**Talking Through a Small Binder for a Bacterial Initiation Factor**

Start with an arginine. It sits on a strand of the target, carries a positive charge, and meets the binder in three ways: an aromatic ring rests against it, an acid pairs with it, and the binder's backbone hydrogen-bonds to it. The target is translation initiation factor IF-3 from bacteria, which helps the ribosome begin protein synthesis at the right place. The binder is a small protein of three helices. Everything I describe, shapes and outcomes alike, comes from a structure prediction model's view of the interface; nothing here has been measured.

Target sequence: MTIKHLRVNHQISAPTVRLVDEAQEQLGIMGLSKALTIAQEKGMDLIEVSPKANPPVCKVMDYGKYIYQLKKAEQKQKKGSKKAEVKGIRLSMRTDVGDMNVKIKKAREFLGEGNSLKVQLMFKGREIVHRELGFEKIRVFRDALLDIGKVDLEPKMQGYMITMMVSPSR
Starting binder sequence: QIILSKDDDISLFEFELEGWGEMWADEIEANPELRAKADEIYRKAGEVLAEMRAGSGAEAFILSTEMEALAYDLQKLLNAQ

Predicted structure:
């Protein structure tokens, strides 16, 4: 893998770019000169992270820090952690008591096997207006796991879903 | 907190993609323009998965940034429905 062909700042030739900030926030599609100005105002670099995209994607970030992120991503993939897998479980506002119990049983099986969980309750359309009911539902799910699991991330809104992370207690 | 492995990254990536597709299936199916944009996202997701399976973490990271940008654009259109 070669990382050294990234264009930075005035090396970028594309007239229009999509700009993303360090926190992954989309700043939109804009002219190159505006993107350069934004990077300069933040005291950072403009990095053409995806030249093949249309328009090319650029990131506002310190160059050395970005290169470090790429190297960490590469090391993580090659190293491959085998300690514990993370299994996904999805709930919805329409999940009834019976479906909930089936998913709790599956969650308990995953934890018993040494896996961690990523539990998501997904809202569709206007359901998000009633997000507190969603929190109540995922907390019922959480509480059913506390004897064998440790909550690494308490239920938290992430976009159109509530996310919780649980690891085995043992 | 949670340590992700190569297999976990792939499994979680597929899980997140499945959830997103499930959330917006009706809206995407009903509108050919949204469907075309969703297909572009799914094609990019395939490229990300291929790099993950090949052990190319840096390239997968770059491609996922592209995919997130496409998803953001489509999500704005979906929210405007």
């Amino acid at each position: 893998m070669t990382i050294k062909h990234l264009r930075v700042n005035h090396q970028i030739s594309a007239p229009t770019v999509r700009l993303v900030d360090e926190a992954q926030e989309q700043l939109g599609i804009m002219g190159l000169s505006k993107a350069l100005t934004i990077a300069q105002e933040k005291g950072m670099d403009l990095i053409e992270v995806s030249p093949k995209a249309n328009p090319p994607v650029c990131k506002v970030m310190d160059y050395g820090k970005y290169i470090y992120q790429l190297k960490k991503a590469e090391q993580k993939q090659k190293k491959g952690s085998k300690k514990a897998e993370v299994k996904g479980i999805r709930l919805s506002m329409r999940t009834d008591v019976g479906d909930m119990n089936v998913k709790i049983k599956k969650a308990r099986e995953f934890l018993g096997e040494g896996n961690s969980l990523k539990v998501q309750l997904m809202f569709k359309g206007r359901e998000i207006v009633h997000r507190e009911l969603g929190f109540e539902k995922i907390r019922v799910f959480r509480d059913a796991l506390l004897d064998i699991g440790k909550v690494d991330l308490e239920p938290k809104m992430q976009g159109y879903m509530i996310t919780m992370m649980v690891s085995p207690s043992r | 907190q949670i340590i992700l492995s190569k297999d976990d990254d792939i499994s979680l990536f597929e899980f997140e993609l499945e959830g997103w597709g499930e959330m917006w299936a009706d809206e995407i199916e009903a509108n050919p323009e949204l469907r075309a944009k969703a297909d572009e996202i799914y094609r990019k997701a395939g490229e990300v998965l291929a790099e993950m399976r090949a052990g190319s973490g840096a390239e997968a990271f770059i491609l996922s940034t592209e995919m997130e940008a496409l998803a953001y654009d489509l999500q704005k259109l979906l929210n405007a429905q």

That arginine is the target's Arg90, and the binder residues meeting it are Phe15 and Glu22, both on helix 1. Helix 1 also runs past the target's Val86, Lys118 and Met122. Helix 3 lies along the target's Leu70 and Ala73 and reaches Arg18, Gln24 and Tyr160. Helix 2 makes no listed contact. Each variant below is compared with the current lead, which at first is the starting design.

1. The first variant carries the edit Ala58 to Phe, near the start of the binder's helix 3. It is predicted to leave binding about where it was, so the starting design remains the current lead. Ala58 packs on the target's Met1 and Leu70, and its backbone hydrogen-bonds to Glu74. Phe58 covers Thr2, Ile3 and Leu70 but loses that backbone bond, and the binder's Ile62 lets go of Leu70. The larger greasy surface probably just offsets what is lost.

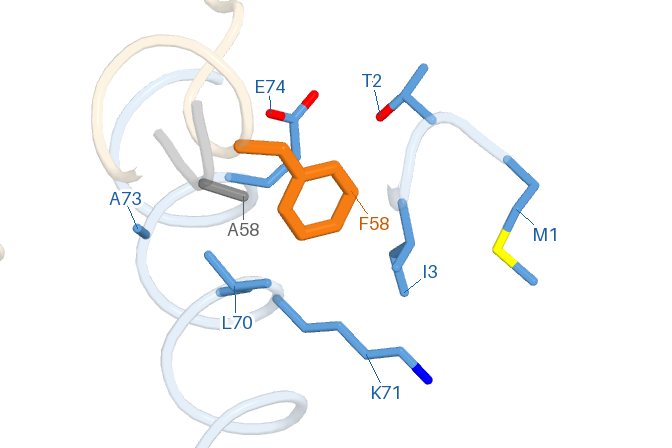
Close-up of Ala58 to Phe, with the old side chain in gray, the new one in orange, and target residues including Thr2, Ile3, Leu70 and Glu74 in blue. Only one of the repeated predictions is pictured each time, with dashes for its possible hydrogen bonds; the description keeps to bonds found in a majority of the models.

2. Next is the edit Ala69 to Val, midway along helix 3. This variant is predicted to improve binding, and it becomes the current lead. Ala69 touches only the target's Arg18. Val69 keeps that contact and adds Val57. A slightly larger nonpolar side chain likely suits this spot because it can meet a nonpolar neighbor while still resting on the arginine.

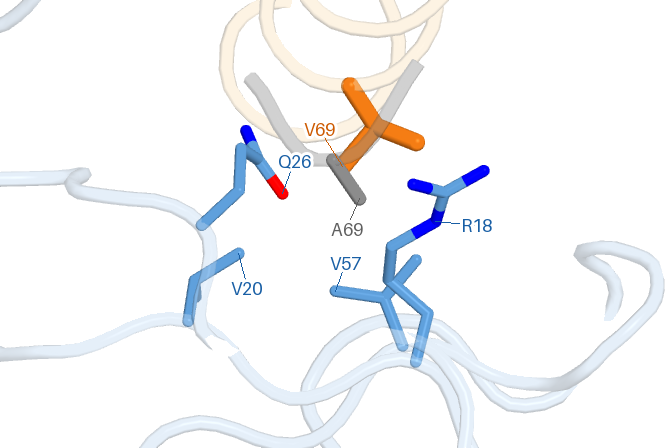
Close-up of Ala69 to Val, with the target's Arg18, Val20, Gln26 and Val57.

3. With Val69 in place, the edit is Asn79 to Met, near the end of helix 3. The model gives a predicted loss, and the edit is dropped. Asn79 lies lightly against the target's Gly125, Arg126 and Tyr160; Met79 grazes Tyr160 alone. Elsewhere, the binder's Met23 loses its contact with Lys124. Methionine lacks asparagine's polar group, which may matter at this edge of the site.

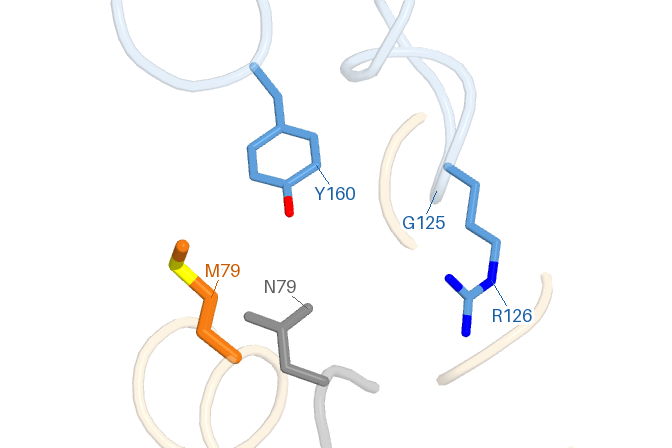
Close-up of Asn79 to Met, with the target's Gly125, Arg126 and Tyr160.

4. This variant changes Glu16 to Thr, in the middle of helix 1. It is predicted to impair binding, so the current lead stands. Glu16 forms a salt bridge with the target's Lys118 and a hydrogen bond with Gln120. Thr16 keeps the hydrogen bond only. Threonine has no charge to offer the lysine, a likely part of the cost, though the binder's Ile2 and Leu4 also lose contacts.

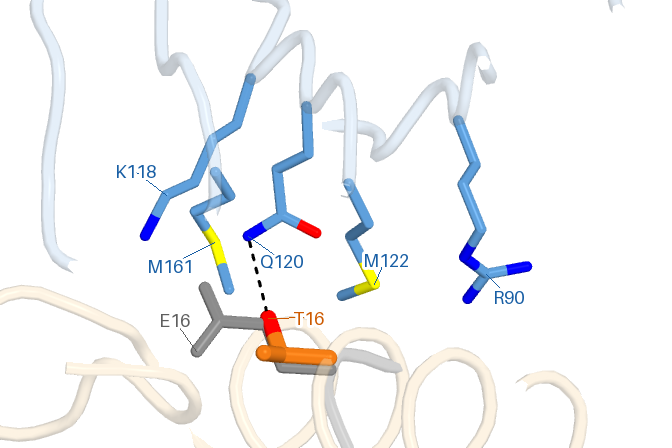
Close-up of Glu16 to Thr, with target residues including Lys118, Gln120 and Met122.

5. Here the edit is Glu68 to Leu, on helix 3. It is predicted to destabilize the complex and is not kept. Glu68 hydrogen-bonds to the target's Gln24, while Leu68 only brushes Gln24 and Gln26. The whole binder also shifts, and Ile2 loses Ser116, Asp152 and Met165. Leucine's side chain cannot hydrogen-bond, which may explain some of the loss but perhaps not all of it.

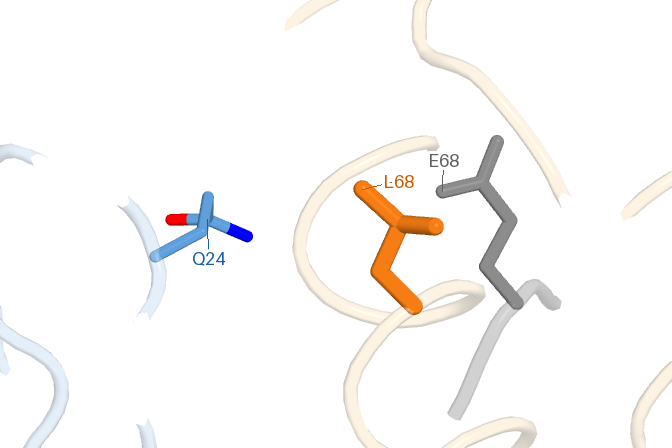
Close-up of Glu68 to Leu, with the target's Gln24.

6. One turn further along helix 3, Tyr72 becomes Leu. Binding is predicted to diminish, and the lead keeps its tyrosine. Tyr72 packs on the target's Gln26 and Tyr160. Leu72 makes only faint contact with Gln24 and Gln26, and the hydrogen bond that the binder's Asp73 gains to Gln26 does not make up for it. Leucine is smaller and has no aromatic ring, so it probably covers this patch poorly.

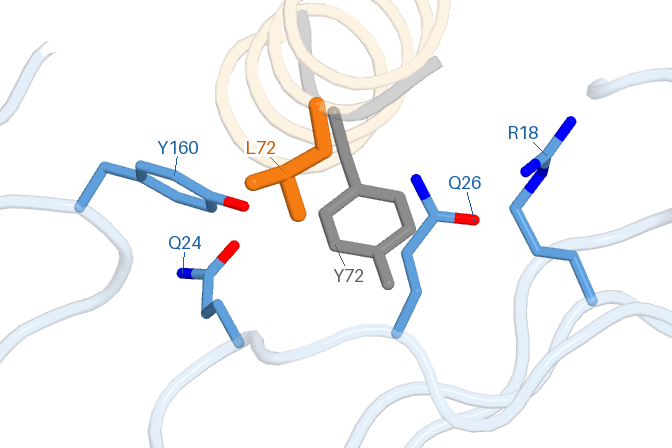
Close-up of Tyr72 to Leu, with the target's Arg18, Gln24, Gln26 and Tyr160.

7. Now Asp8 to Glu, near the start of helix 1. The predicted loss is large, and the edit is rejected. In the current lead, the side chain of Asp8 hydrogen-bonds to the backbone of the target's Val86 and packs against that residue. With Glu8, the model no longer settles on a reliable placement, so there are no new contacts to read. The charge is unchanged, so the extra length of glutamate is the likelier problem.

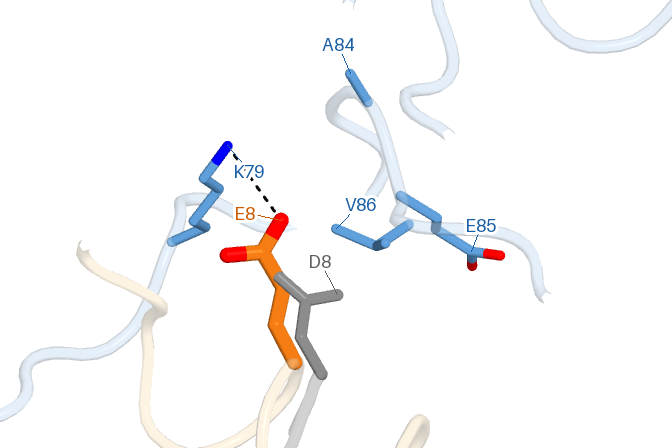
Close-up of Asp8 to Glu, with the target's Lys79, Ala84, Glu85 and Val86.

8. The following variant swaps Leu12 for Arg, one turn on from Asp8. It is predicted to impair binding, and leucine stays. Leu12 packs on the target's Val86 and Lys118; Arg12 barely reaches Val86. The binder moves, gaining a salt bridge from Asp8 to Lys76 but losing several contacts at Ile2. Putting a positive charge near a lysine, in place of a greasy side chain, is a plausible cause.

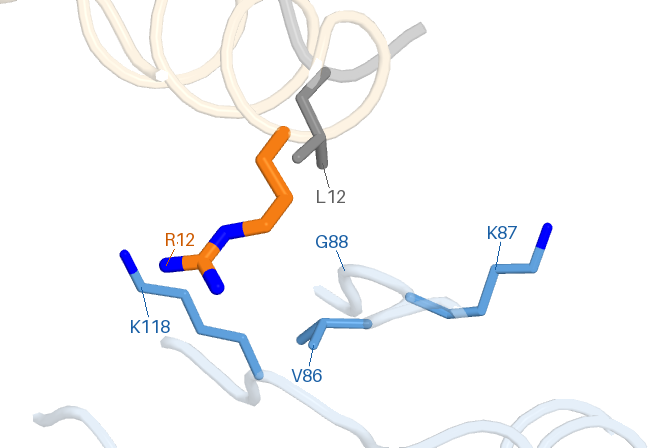
Close-up of Leu12 to Arg, with the target's Val86, Lys87, Gly88 and Lys118.

9. Back on helix 3, the edit is Glu68 to Gln. The model predicts a loss here too, and Glu68 remains. Gln68 keeps the hydrogen bond to the target's Gln24, so that bond alone does not secure the position. What disappears is the salt bridge between the binder's Glu22 and Arg90. The contacts at position 68 do not explain the result, although glutamine does lack glutamate's negative charge.

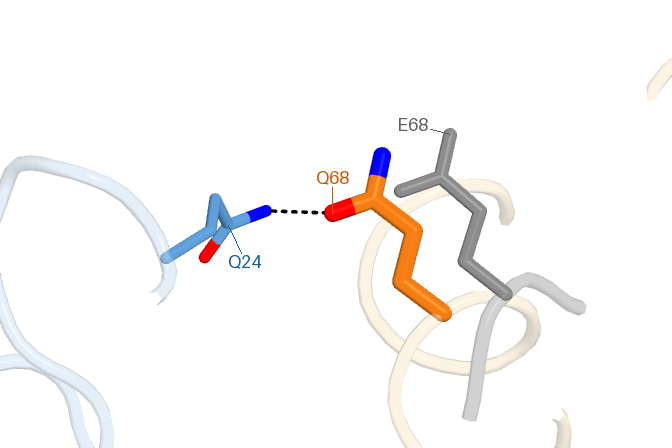
Close-up of Glu68 to Gln, with the target's Gln24.

10. This edit, Ile3 to Asp, falls in the loop ahead of helix 1. The variant is predicted to weaken the complex, and it goes no further. Neither side chain holds a steady contact with the target. Yet the binder shifts, and Ile2 next door loses Ser116, Asp152 and Met165, while Asp8 gains Lys76 and Phe15 gains Gln120. A charged residue replacing a greasy one may unsettle this loop, but the link is indirect.

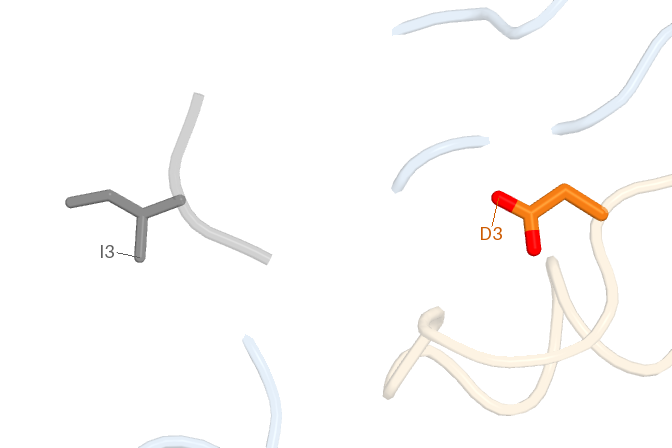
Close-up of Ile3 to Asp, with the old binder laid onto the new pose and no target residue near enough to draw.

11. The edit is Phe61 to His, on the face of helix 3 that meets the target's helix. It is predicted to boost binding, and His61 joins Val69 in the current lead. Phe61 packs on the target's Tyr66, Gln69, Leu70 and Ala73; His61 keeps only Tyr66 and Leu70. Elsewhere, Asp8 gains a salt bridge with Lys79 and Lys6 a backbone bond with Gln77. Histidine is aromatic but more polar, which may suit this mixed surface, though fewer local contacts make that tentative.

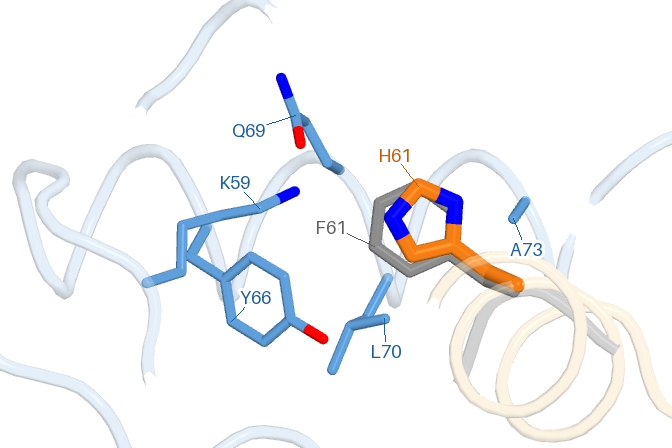
Close-up of Phe61 to His, with the target's Lys59, Tyr66, Gln69, Leu70 and Ala73.

12. Asn79 to Met returns, this time on the lead carrying Val69 and His61. The predicted loss is large, and asparagine is retained. In this lead, Asn79 packs on the target's Gly125 and Arg126, and its side chain hydrogen-bonds to the backbone of Arg126. Met79 holds no steady contact. The binder also shifts, costing Ile2 and Leu4 their contacts with Met165 and Val86. Losing a polar side chain that has a bond to make fits the result.

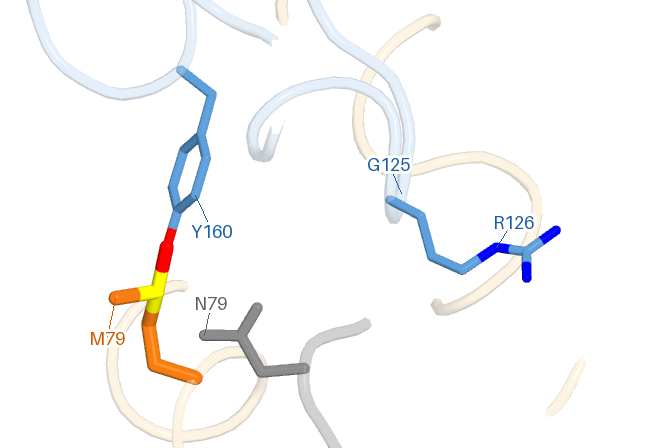
Close-up of Asn79 to Met in the later lead, with the target's Gly125, Arg126 and Tyr160.

13. Lys44 to Gln is an edit on helix 2, away from the target. It is predicted to improve binding by a large margin, and Gln44 enters the current lead. Neither residue touches the target. In the loop, Ile3 now packs on Gln69, Lys72 and Ala73, while Leu4 loses Val86 and Asp8 loses its salt bridge with Lys79. The edit removes a positive charge, but the contacts do not show how that would produce so large a gain.

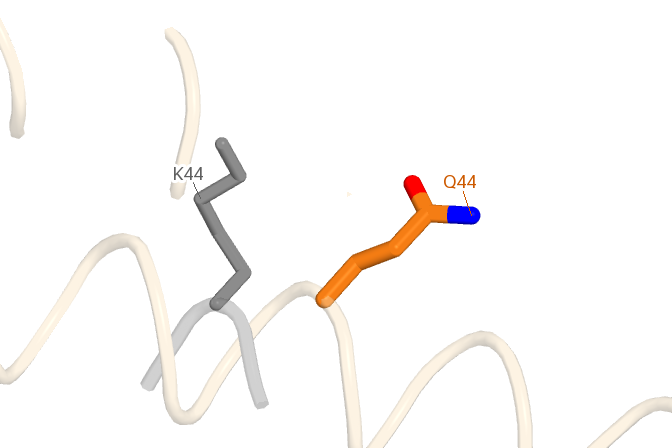
Close-up of Lys44 to Gln, with no target residue near enough to draw.

14. On helix 3, Thr65 becomes Ile. This variant is predicted to diminish binding, and threonine stays. Thr65 packs on the target's Val49; Ile65 does the same and adds Tyr66. Against that, the binder's His61 loses a hydrogen bond to Gln69, and Ile62 loses Leu6. The bulkier side chain may gain its own contact at its neighbors' expense.

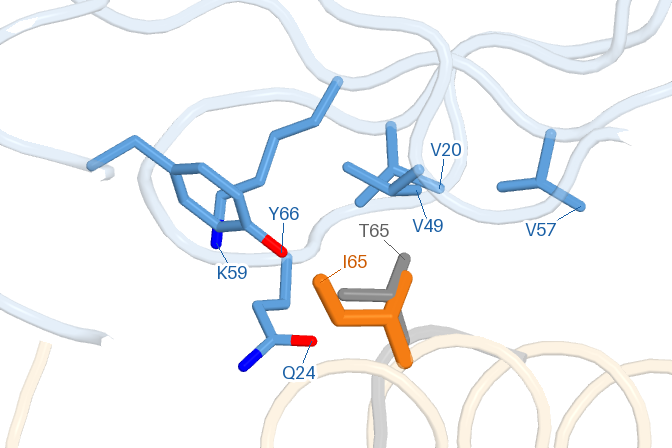
Close-up of Thr65 to Ile, with target residues including Val49, Val57 and Tyr66.

15. Position 16 comes up again, with Glu16 to Leu. Predicted binding is essentially unchanged, so the lead keeps glutamate. In this lead, Glu16 no longer pairs with Lys118; it packs on the target's Met122 and Met161. Leu16 keeps Met161, and the binder's Trp20 loses that same methionine. With no salt bridge to give up, a nonpolar side chain beside methionines is a reasonable substitute.

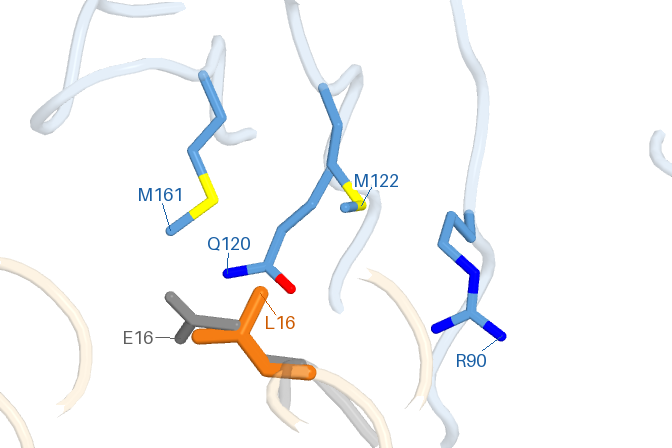
Close-up of Glu16 to Leu, with the target's Arg90, Gln120, Met122 and Met161.

16. Glu59 to Tyr is an edit near the start of helix 3. The model sees no real difference, and the lead is unchanged. Neither side chain has a steady contact with the target, and no other contact changes. A position that does not touch the target can plausibly accept even this change in size and charge.

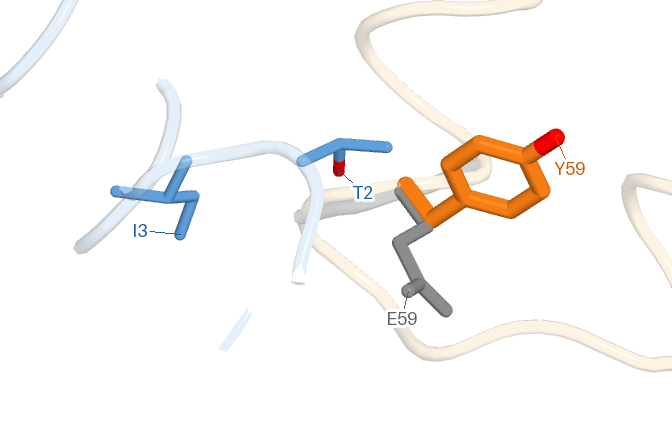
Close-up of Glu59 to Tyr, with the target's Thr2 and Ile3.

17. The edit is Gly57 to Pro, where helix 3 begins. Predicted binding holds level, and glycine is kept. Gly57 makes a backbone hydrogen bond to the target's Glu74; Pro57 packs on Glu74 instead. Glu68 gains a hydrogen bond to Gln24, while Lys6 loses its packing on Gln77. The gains and losses appear to balance.

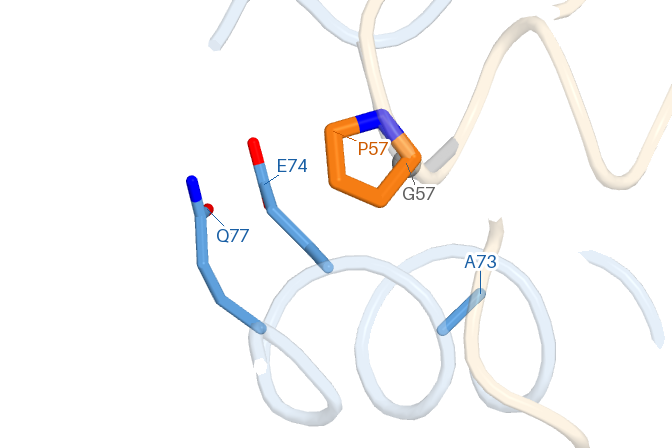
Close-up of Gly57 to Pro, with the target's Ala73, Glu74 and Gln77.

The overall best is therefore the lead with Val69, His61 and Gln44, which is predicted to bind far better than the starting design.

Final binder sequence: QIILSKDDDISLFEFELEGWGEMWADEIEANPELRAKADEIYRQAGEVLAEMRAGSGAEAHILSTEMEVLAYDLQKLLNAQ

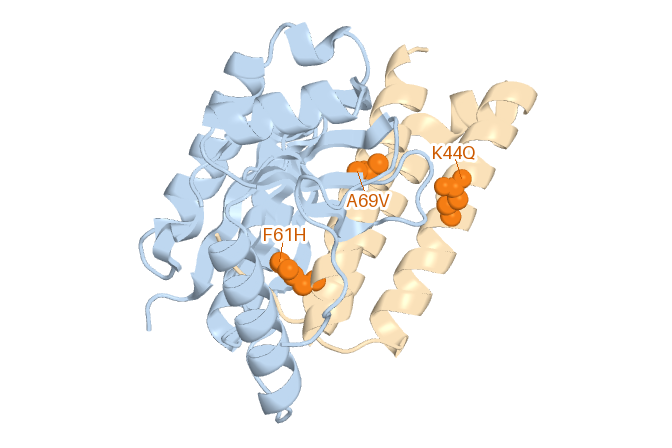
The whole final complex, with the target in pale blue, the binder in pale orange, and the side chains that differ from the start as orange spheres.

So what does this target want from a binder? On helix 1, the predictions favor a short acid at position 8, beside Val86, and a greasy side chain at 12, against Val86 and Lys118. Position 16 depends on its surroundings: an acid helps when it can pair with Lys118, while leucine does equally well once the residue rests on methionines.

On helix 3, they favor valine at 69, against Arg18 and Val57, and tyrosine at 72, against Gln26 and Tyr160. Asparagine beats methionine at 79 in both leads tested. Histidine beats phenylalanine at 61, and threonine beats isoleucine at 65, so more grease is not always better. Glutamate is preferred at 68, for reasons the contacts leave open. Positions 57 and 58 tolerate change.

Phe15 and Glu22 still hold Arg90 in the final model, and Asp73 still pairs with Arg18. Those positions were never varied, so their importance is only inferred.

What to avoid is a positive charge at 12, a longer acid at 8, and a charged residue at 3 in the leading loop. And do not ignore residues far from the target: 59 seems indifferent, yet 44 brings a large predicted gain that its contacts cannot explain.